# A minibinder against an Alteromonadaceae sulfotransferase-domain protein

The starting design was a 64-residue minibinder that laid two helices against a sulfotransferase family 2 domain-containing protein from Alteromonadaceae.

Target: MSNNLGVFGKKVVFIHIPKNAGTSVKSLLNSVKDNIHFDVISTSNELSFDDWLASFKFCIVRNPYDRAVSSYCYHVKSDYKGDLYKRYPNLKSMSFYDYLMLRKNNREFLLMPQVNFITRRDSDVGVNEILRLEQLQGDIKKLSKILGVELDLHHLNASPRTKDYKTFYTQETFDLVSEIYQEDLSRFNYSF

Starting binder: MSREELRRRLRRLYDQFFVFYARSDVDEKQELLKEFERIFEAYKNGDPEEFERLVEEFERRFGR

The predicted pose of the binder on its target:
Amino acid sequence: MSNNLGVFGKKVVFIHIPKNAGTSVKSLLNSVKDNIHFDVISTSNELSFDDWLASFKFCIVRNPYDRAVSSYCYHVKSDYKGDLYKRYPNLKSMSFYDYLMLRKNNREFLLMPQVNFITRRDSDVGVNEILRLEQLQGDIKKLSKILGVELDLHHLNASPRTKDYKTFYTQETFDLVSEIYQEDLSRFNYSF
Amino acid sequence: MSREELRRRLRRLYDQFFVFYARSDVDEKQELLKEFERIFEAYKNGDPEEFERLVEEFERRFGR
């Protein structure tokens, strides 16, 4: 039995941008019984052109200043012990500035700008809808209306945003994040 | 019109669709999605007469 909730009779695709509530949204979409086939795509370049045309695509974007702090807190303040920590064992003692410089200067560990996940190499097409983490409940309601399905919003109430992300910033880290993510700021109309 | 020609026209139409969609309110977005799906189905079915008819209707309805 196929799920025909997509515009093109195939599927609704969630393009998962790291640090932007991906687990909560996947959980939400799984709760819509048999009405959405969910595909997690880390970049738009993984779909063929026909598959891209045949799907309704959405992503969630986040304030880049908030997103950078979320990444820092995950790597430095949590029990994270993955590849970045294995390569840099002093990760847990880094300042926010040193962390940002480490990741900026190391392409394999760069937290990629969000625009990079929704731009096709062989086509200048975007996603159909861009949801914002900061108003996700309202944006999910709008998405539900566009798709003609009722998405259950109470599964979203447990995804906390980074509290007080502005307190992590100095002028230097502000300038650095602004430089790295200037296209995200412009494209998605974010400011500090 | 050949399958390849249909595909090239669909690619150009998708760029128009994206522009129309981005500027539209929720109700018009719903209509755009439905009509583009009909065009894509005609493309999939290899039905150039239906494809052409639907493309012309689409451009007339949303191009203004």
């Amino acid at each position: 039995m196929s799920n025909n909730l997509g515009v093109f009779g195939k599927k609704v695709v969630f393009i998962h941008i790291p640090k932007n509530a991906g687990t909560s949204v996947k959980s939400l979409l799984n709760s819509v019984k048999d009405n959405i086939h969910f595909d997690v795509i880390s970049t738009s370049n993984e779909l063929s052109f026909d598959d891209w045309l045949a799907s309704f695509k959405f992503c969630i974007v986040r304030n880049p200043y908030d997103r950078a702090v979320s990444s820092y807190c995950y790597h430095v303040k949590s029990d994270y012990k993955g590849d970045l920590y294995k390569r840099y064992p002093n990760l847990k003692s880094m300042s926010f500035y040193d962390y940002l410089m480490l990741r900026k200067n190391n392409r394999e560990f760069l937290l990629m700008p969000q625009v990079n996940f929704i731009t096709r190499r062989d086509s200048d097409v975007g996603v159909n809808e861009i949801l914002r983490l900061e108003q996700l409940q309202g944006d999910i309601k709008k998405l539900s209306k566009i798709l003609g399905v009722e998405l259950d919003l109470h599964h979203l109430n447990a995804s906390p945003r980074t509290k007080d992300y502005k307190t992590f910033y100095t002028q230097e880290t502000f300038d650095l994040v602004s430089e790295i993510y200037q296209e995200d700021l412009s494209r998605f109309n974010y400011s500090f | 019109m050949s399958r390849e020609e249909l595909r090239r026209r669909l690619r150009r139409l998708y760029d128009q669709f994206f522009v129309f969609y981005a500027r539209s309110d929720v109700d018009e977005k719903q209509e755009l999605l439905k009509e583009f799906e009909r065009i894509f189905e005609a493309y999939k079915n290899g039905d150039p007469e239906e494809f052409e008819r639907l493309v012309e209707e689409f451009e007339r309805r949303f191009g203004r």

On the binder's first helix, Leu10, Arg11 and Tyr14 covered target Phe49 and Leu53, while Phe18 and Tyr21 followed the target's Gly126–Glu129 stretch. On the second, Val26, Lys29 and Gln30 gathered around target Ile146, Leu33 met target Phe56, and Phe40 and Tyr43 reached target Ala54 and Asp50.

All structures and effects described here came from comparing computed predictions, not from measurement. Each mutant was made from the current lead, the best binder so far, and its substitutions were kept only if it became the new lead.

## The surface around target Phe56 and Ile146

When introduced together, threonine in place of Tyr21, glutamine in place of Val26, tyrosine in place of Leu33 and leucine in place of Glu37 severely impaired predicted binding. No reliable pose emerged. Threonine may have been too short to replace the ring that had lain against target Asn128 and Glu129.

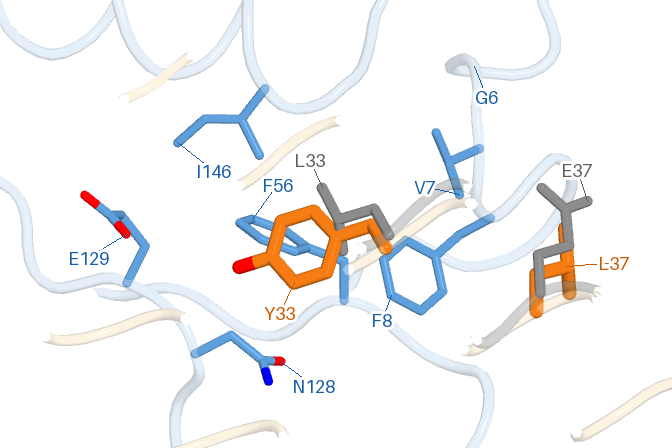
Tyrosine in place of Leu33 and leucine in place of Glu37 near target Phe8 and Phe56, with old side chains gray, new ones orange and target residues blue. Here and below, any dashes link polar atoms that lie close in one sampled model; some don't hold up in repeat predictions, and the text doesn't count them.

The mutant with phenylalanine in place of Tyr21, leucine in place of Val26, tyrosine in place of Leu33 and methionine in place of Glu37, modelled with the target, seemed a stronger binder and became the current lead. In a shifted pose, Phe21 gave up a hydrogen bond to target Glu129 but reached target Phe56 and Ile146. Tyr33 extended beyond target Phe56 to Ile146 and Leu147, Leu26 kept valine's partners, and Met37 only grazed the target. Fuller coverage of this hydrophobic patch probably helped, although Tyr33 had not sufficed in the preceding mutant.

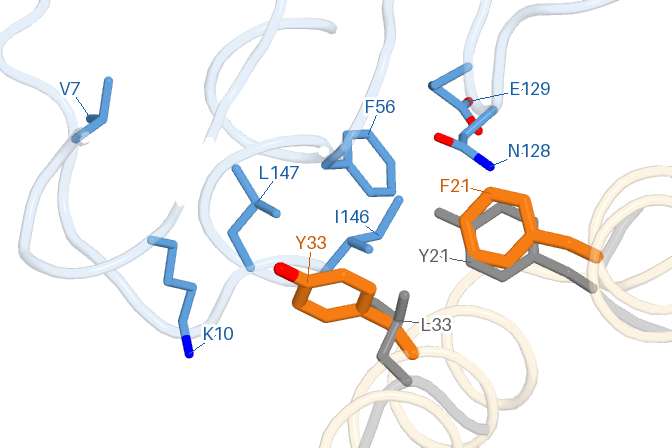
Phenylalanine in place of Tyr21 and tyrosine in place of Leu33, near target Phe56, Ile146 and Leu147.

## The target's Val125 loop and helical contacts

Introducing tyrosine in place of Phe18 and tryptophan in place of Phe40 decreased predicted affinity. Tyr18 hydrogen-bonded to the backbone of target Val125 but left Gly126 through Asn128, while Trp40 and binder Lys44 both lost target Asp50. The new bond apparently did not repay these losses.

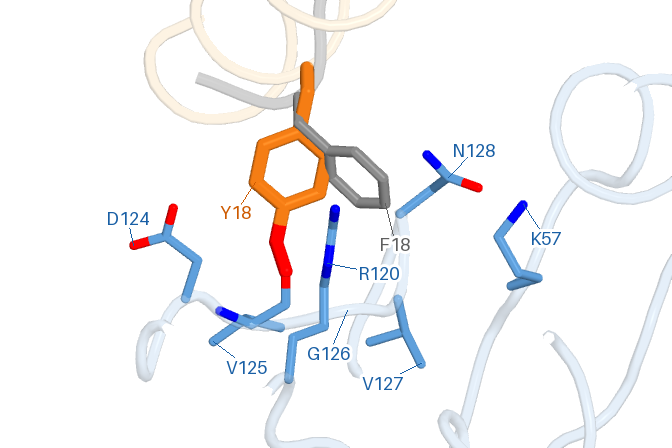
Tyrosine in place of Phe18, beside target Val125 through Asn128.

After receiving glutamate in place of Leu10, threonine in place of Leu26, methionine in place of Phe40 and arginine in place of Lys44, the binder was predicted to bind more loosely. It sat differently, with Glu10 at target Arg121, Thr26 at target Asp83 and Phe109, and the other two without steady partners. Losing both leucines may have unseated it.

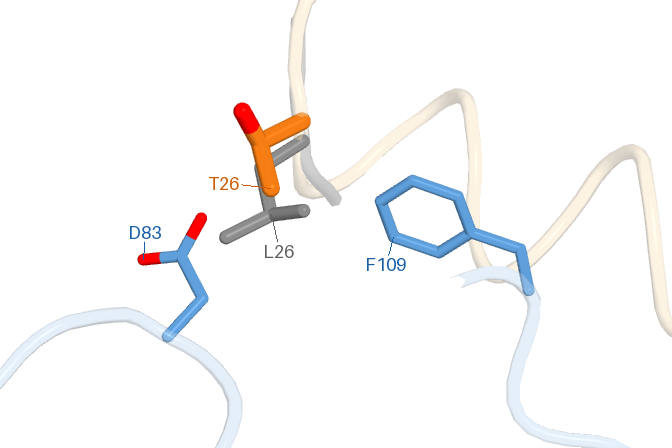
Threonine in place of Leu26 near target Asp83 and Phe109, with the old binder laid onto the new pose.

Were the binder to take on phenylalanine in place of Arg7, leucine in place of Phe21, valine in place of Leu26 and leucine in place of Phe40, the expected result would be a large loss of binding. The mutant could not be placed with confidence. Three hydrophobic contact residues had shrunk, suggesting that size mattered as well as nonpolar character.

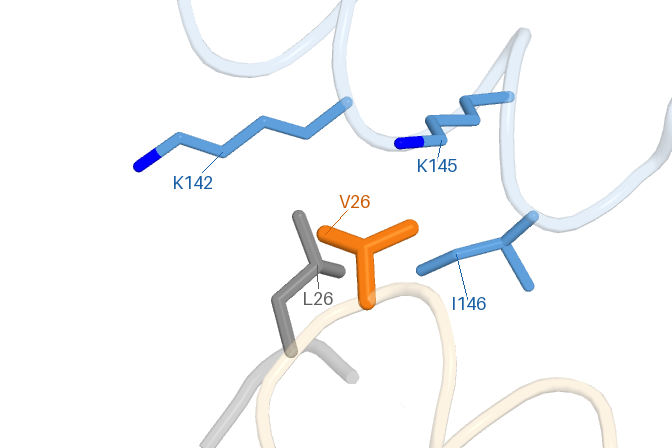
Valine in place of Leu26, beside target Lys142, Lys145 and Ile146.

When introduced alone, methionine in place of Phe18 improved predicted binding, and this mutant became the current lead. Met18 retained target Val127 and Asn128 but no longer touched Gly126. A flexible, unbranched chain may have fitted the loop better than a rigid ring, though the contacts alone did not explain the gain.

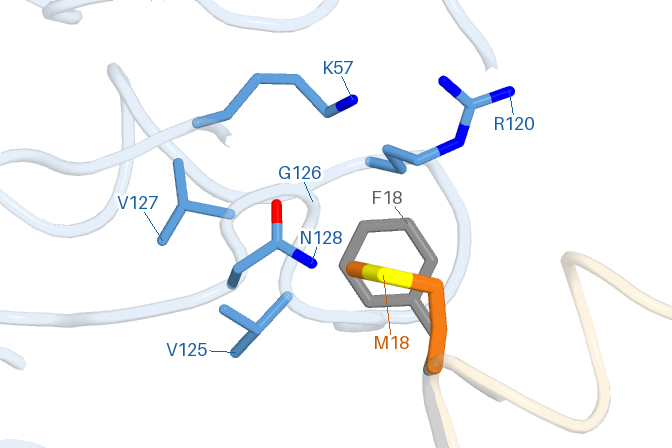
Methionine in place of Phe18, beside target Gly126, Val127 and Asn128.

## The middle of the binder's second helix

The mutant with glycine in place of Met18, glutamate in place of Lys29, phenylalanine in place of Tyr33 and leucine in place of Phe36 seemed a far weaker binder when modelled. Its pose was uncertain. Glycine removed the side chain that had met the loop, and glutamate would probably repel target Glu129, the salt-bridge partner of binder Lys29.

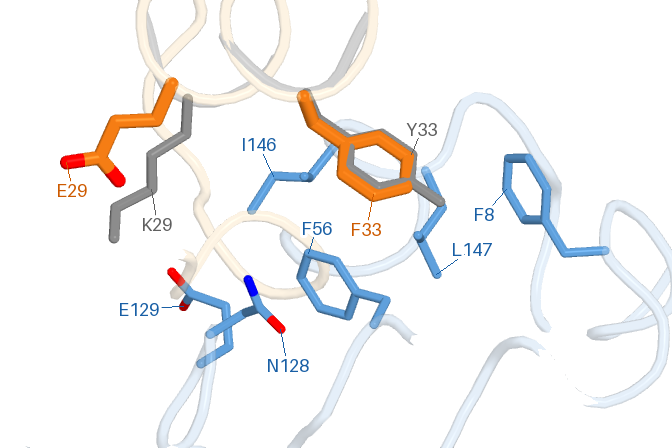
Phenylalanine in place of Tyr33 and glutamate in place of Lys29, laid onto the earlier pose near target Phe56 and Glu129.

Introducing phenylalanine in place of Tyr14, tyrosine in place of Gln30 and aspartate in place of both Tyr33 and Met37 sharply decreased computed affinity. No dependable complex resulted. The aspartates plausibly suited the nonpolar target Phe56, Leu147 and Ala54 poorly, since burying a charge is costly, and Phe14 lacked the hydroxyl for bonding to target Lys57.

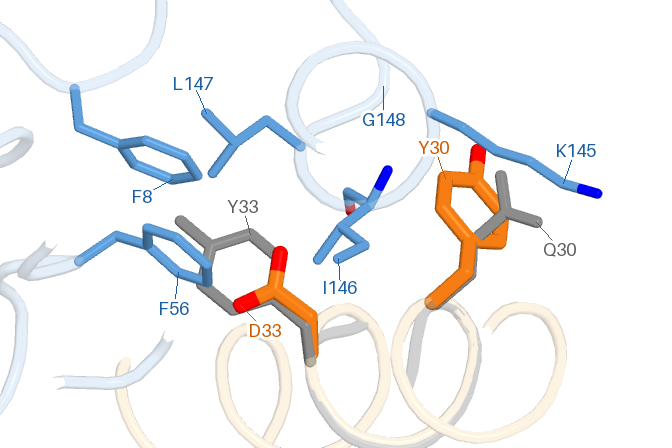
Aspartate in place of Tyr33 and tyrosine in place of Gln30, laid onto the earlier pose near target Phe56 and Lys145.

After taking lysine in place of Arg7, arginine in place of Asp15, histidine in place of Tyr33 and tyrosine in place of Phe40, the binder was expected to hold less tightly. Lys7 and Tyr40 kept their predecessors' partners, and Arg15 merely brushed target Asp122. His33 kept target Phe56 but traded Leu147 for Lys10, and binder Tyr43 lost its packing against target Asp50. Either change could have contributed.

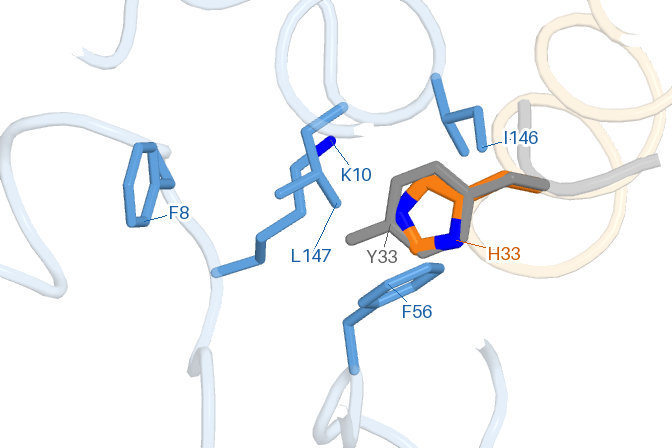
Histidine in place of Tyr33, near target Lys10, Phe56 and Leu147.

## Around target Phe49, Asp50 and Asn128

Were the binder to carry isoleucine in place of Arg11 and alanine in place of Lys44, the predicted result would be weaker binding. Ile11 still rested on target Phe49, and binder position 44 had no steady partner before or after. Local contacts thus explained little, although binder Met18 lost target Val127.

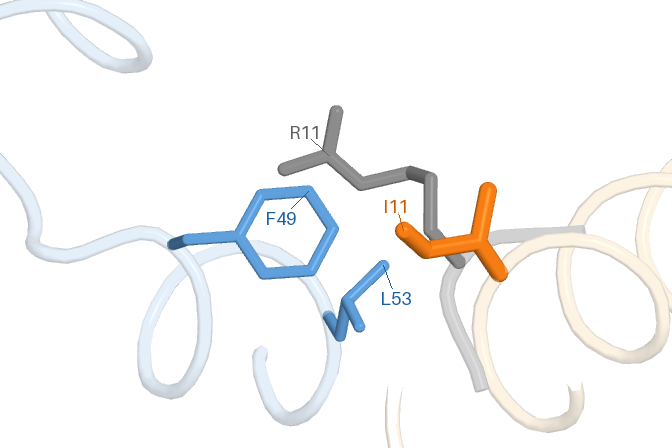
Isoleucine in place of Arg11, beside target Phe49 and Leu53.

When introduced together, phenylalanine in place of Arg11 and asparagine in place of Met18 greatly impaired modelled binding. Phe11 stayed on target Phe49, whereas Asn18 exchanged packing against target Val127 and Asn128 for a hydrogen bond to Asn128. The loop again appeared to prefer nonpolar contact, though losing Arg11 may also have mattered.

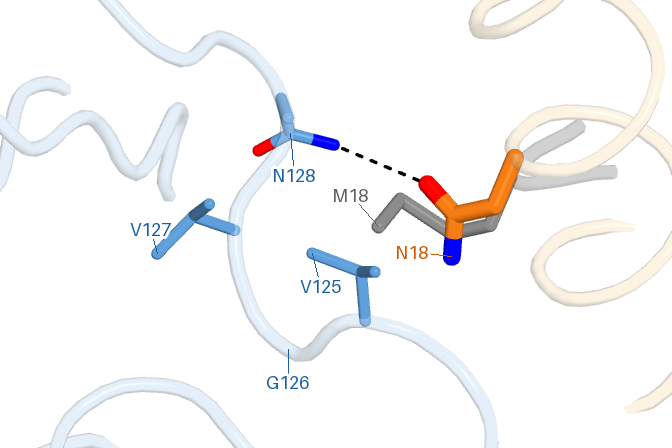
Asparagine in place of Met18, beside target Val127 and Asn128.

The mutant with glutamine in place of Arg7, tyrosine in place of Phe17, aspartate in place of Phe40 and arginine in place of Tyr43 seemed about as good a binder when modelled, and was not kept. Asp40 scarcely reached target Ala54, but Arg43 formed a salt bridge with target Asp50 and Tyr17 a hydrogen bond with target Asn128. These polar gains may have offset the lost ring.

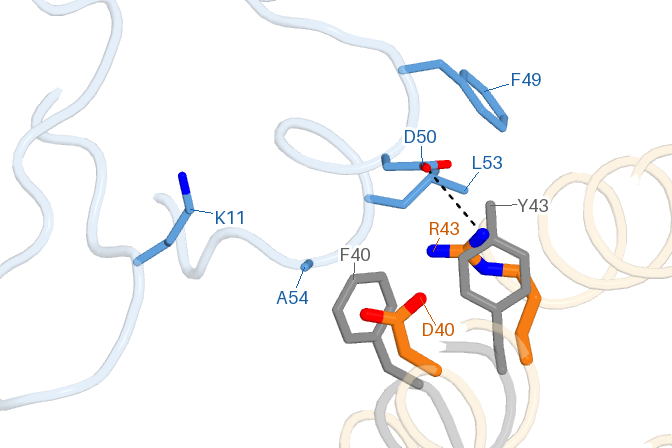
Aspartate in place of Phe40 and arginine in place of Tyr43, near target Asp50 and Ala54.

## Target strand residues Phe56, Lys57 and Glu129

Introducing phenylalanine in place of Tyr14 and tyrosine in place of Lys29 greatly decreased predicted affinity and left no trustworthy pose. The pair removed the groups that had hydrogen-bonded to target Lys57 and formed a salt bridge with target Glu129. One or both links probably helped position the helices.

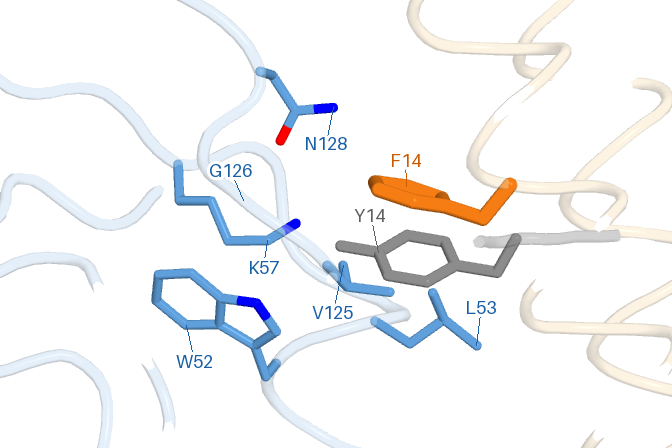
Phenylalanine in place of Tyr14, near target Leu53 and Lys57.

After receiving isoleucine in place of Met18, arginine in place of Lys29, phenylalanine in place of Tyr33 and lysine in place of Phe40, the binder was predicted to bind far more loosely. Three substitutions were conservative, yet each reshaped a side chain that had touched the target, and the fourth put a charge where a ring had covered target Ala54. Without a settled pose, the cause remained open.

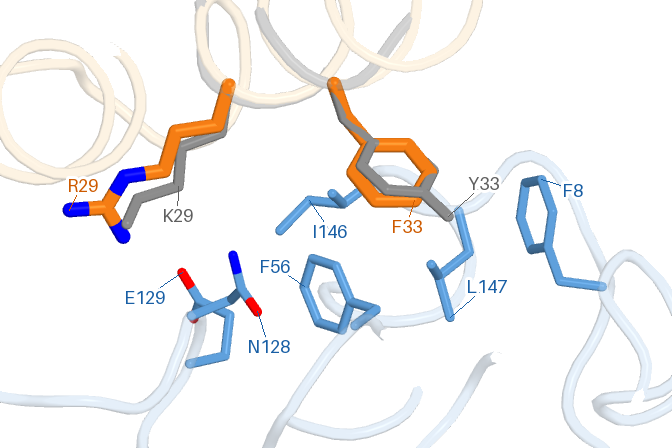
Phenylalanine in place of Tyr33 and arginine in place of Lys29, laid onto the earlier pose near target Phe56 and Glu129.

Were the binder to take on arginine in place of Leu10 and histidine in place of Tyr33, a severe loss of binding would be expected. No convincing placement was found. Leu10 had lain against target Phe49 and Leu53, and Tyr33 against target Phe56 and Leu147, so added polarity may have weakened two hydrophobic patches at once.

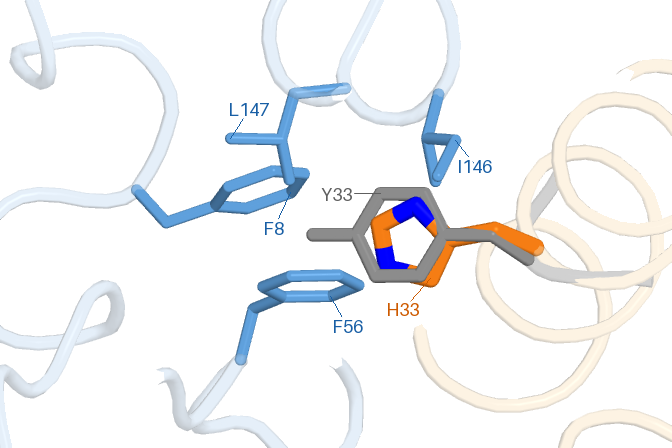
Histidine in place of Tyr33, laid onto the earlier pose near target Phe56 and Leu147.

## Beside target Lys145 and Asn128

When introduced together, valine in place of Phe20 and isoleucine in place of Gln30 improved predicted binding, making this mutant the current lead. Ile30 lay against target Lys145 and Ile146 without glutamine's hydrogen bond to the Lys145 backbone. Binder Met18 gained target Val125, while binder Leu26 and Asp27 lost target Lys145. Nonpolar packing may have outweighed the lost bonds, although Val20, without steady target contact like its predecessor, could have acted indirectly.

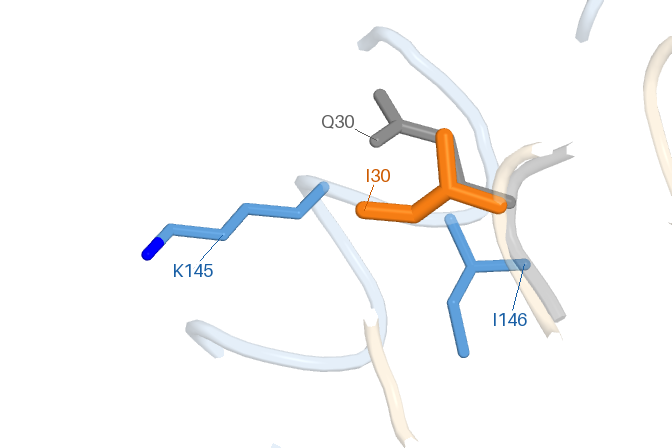
Isoleucine in place of Gln30, beside target Lys145 and Ile146.

The mutant with histidine in place of Phe17, modelled with the target, seemed much the same as a binder and was not kept. Both rings only skimmed target Asn128, which suggested a peripheral position.

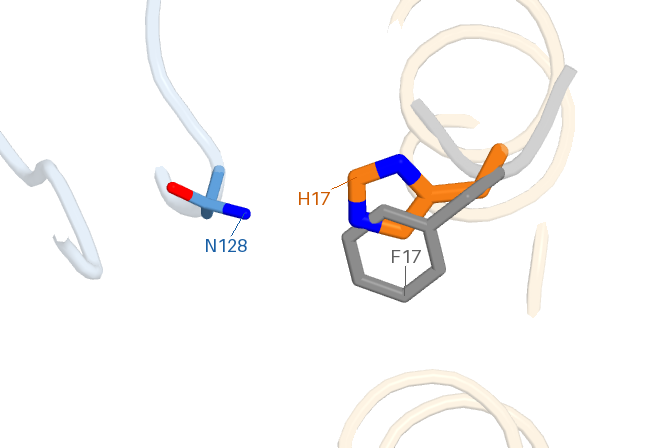
Histidine in place of Phe17, beside target Asn128.

## The interface as a whole

The best design combined Met18, Val20, Phe21, Leu26, Ile30, Tyr33 and Met37. Its interface was modelled with confidence, and it was predicted to bind far better than the starting design.

Final binder: MSREELRRRLRRLYDQFMVVFARSDLDEKIELYKEFMRIFEAYKNGDPEEFERLVEEFERRFGR

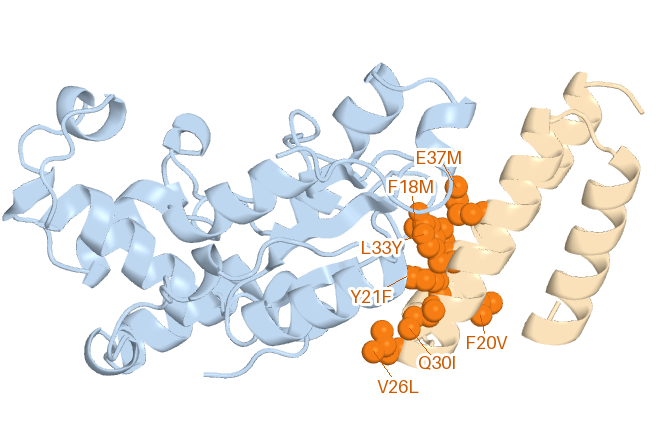
The final complex, with the target pale blue, the binder pale orange and side chains that differ from the start as orange spheres.

The predictions favored broad coverage of target Phe56, Ile146 and Leu147, with aromatic rings at binder positions 21 and 33 and aliphatic chains at 26 and 30. They preferred methionine at binder position 18 against the target's Val125 loop. The best design also retained Tyr14 for target Lys57, Lys29 for target Glu129, and Leu10 and Arg11 near target Phe49 and Leu53. Binder Phe40, Tyr43 and Lys44 surrounded target Asp50, where one alternative arrangement was tolerated.

The predictions disfavored charge at binder position 10, small or polar residues at 18, smaller side chains at 21 and 33, and removal of the links to target Lys57 and Glu129. Most of these preferences rested on combined substitutions, and only the benefit of Met18 and the neutrality of His17 were seen in isolation.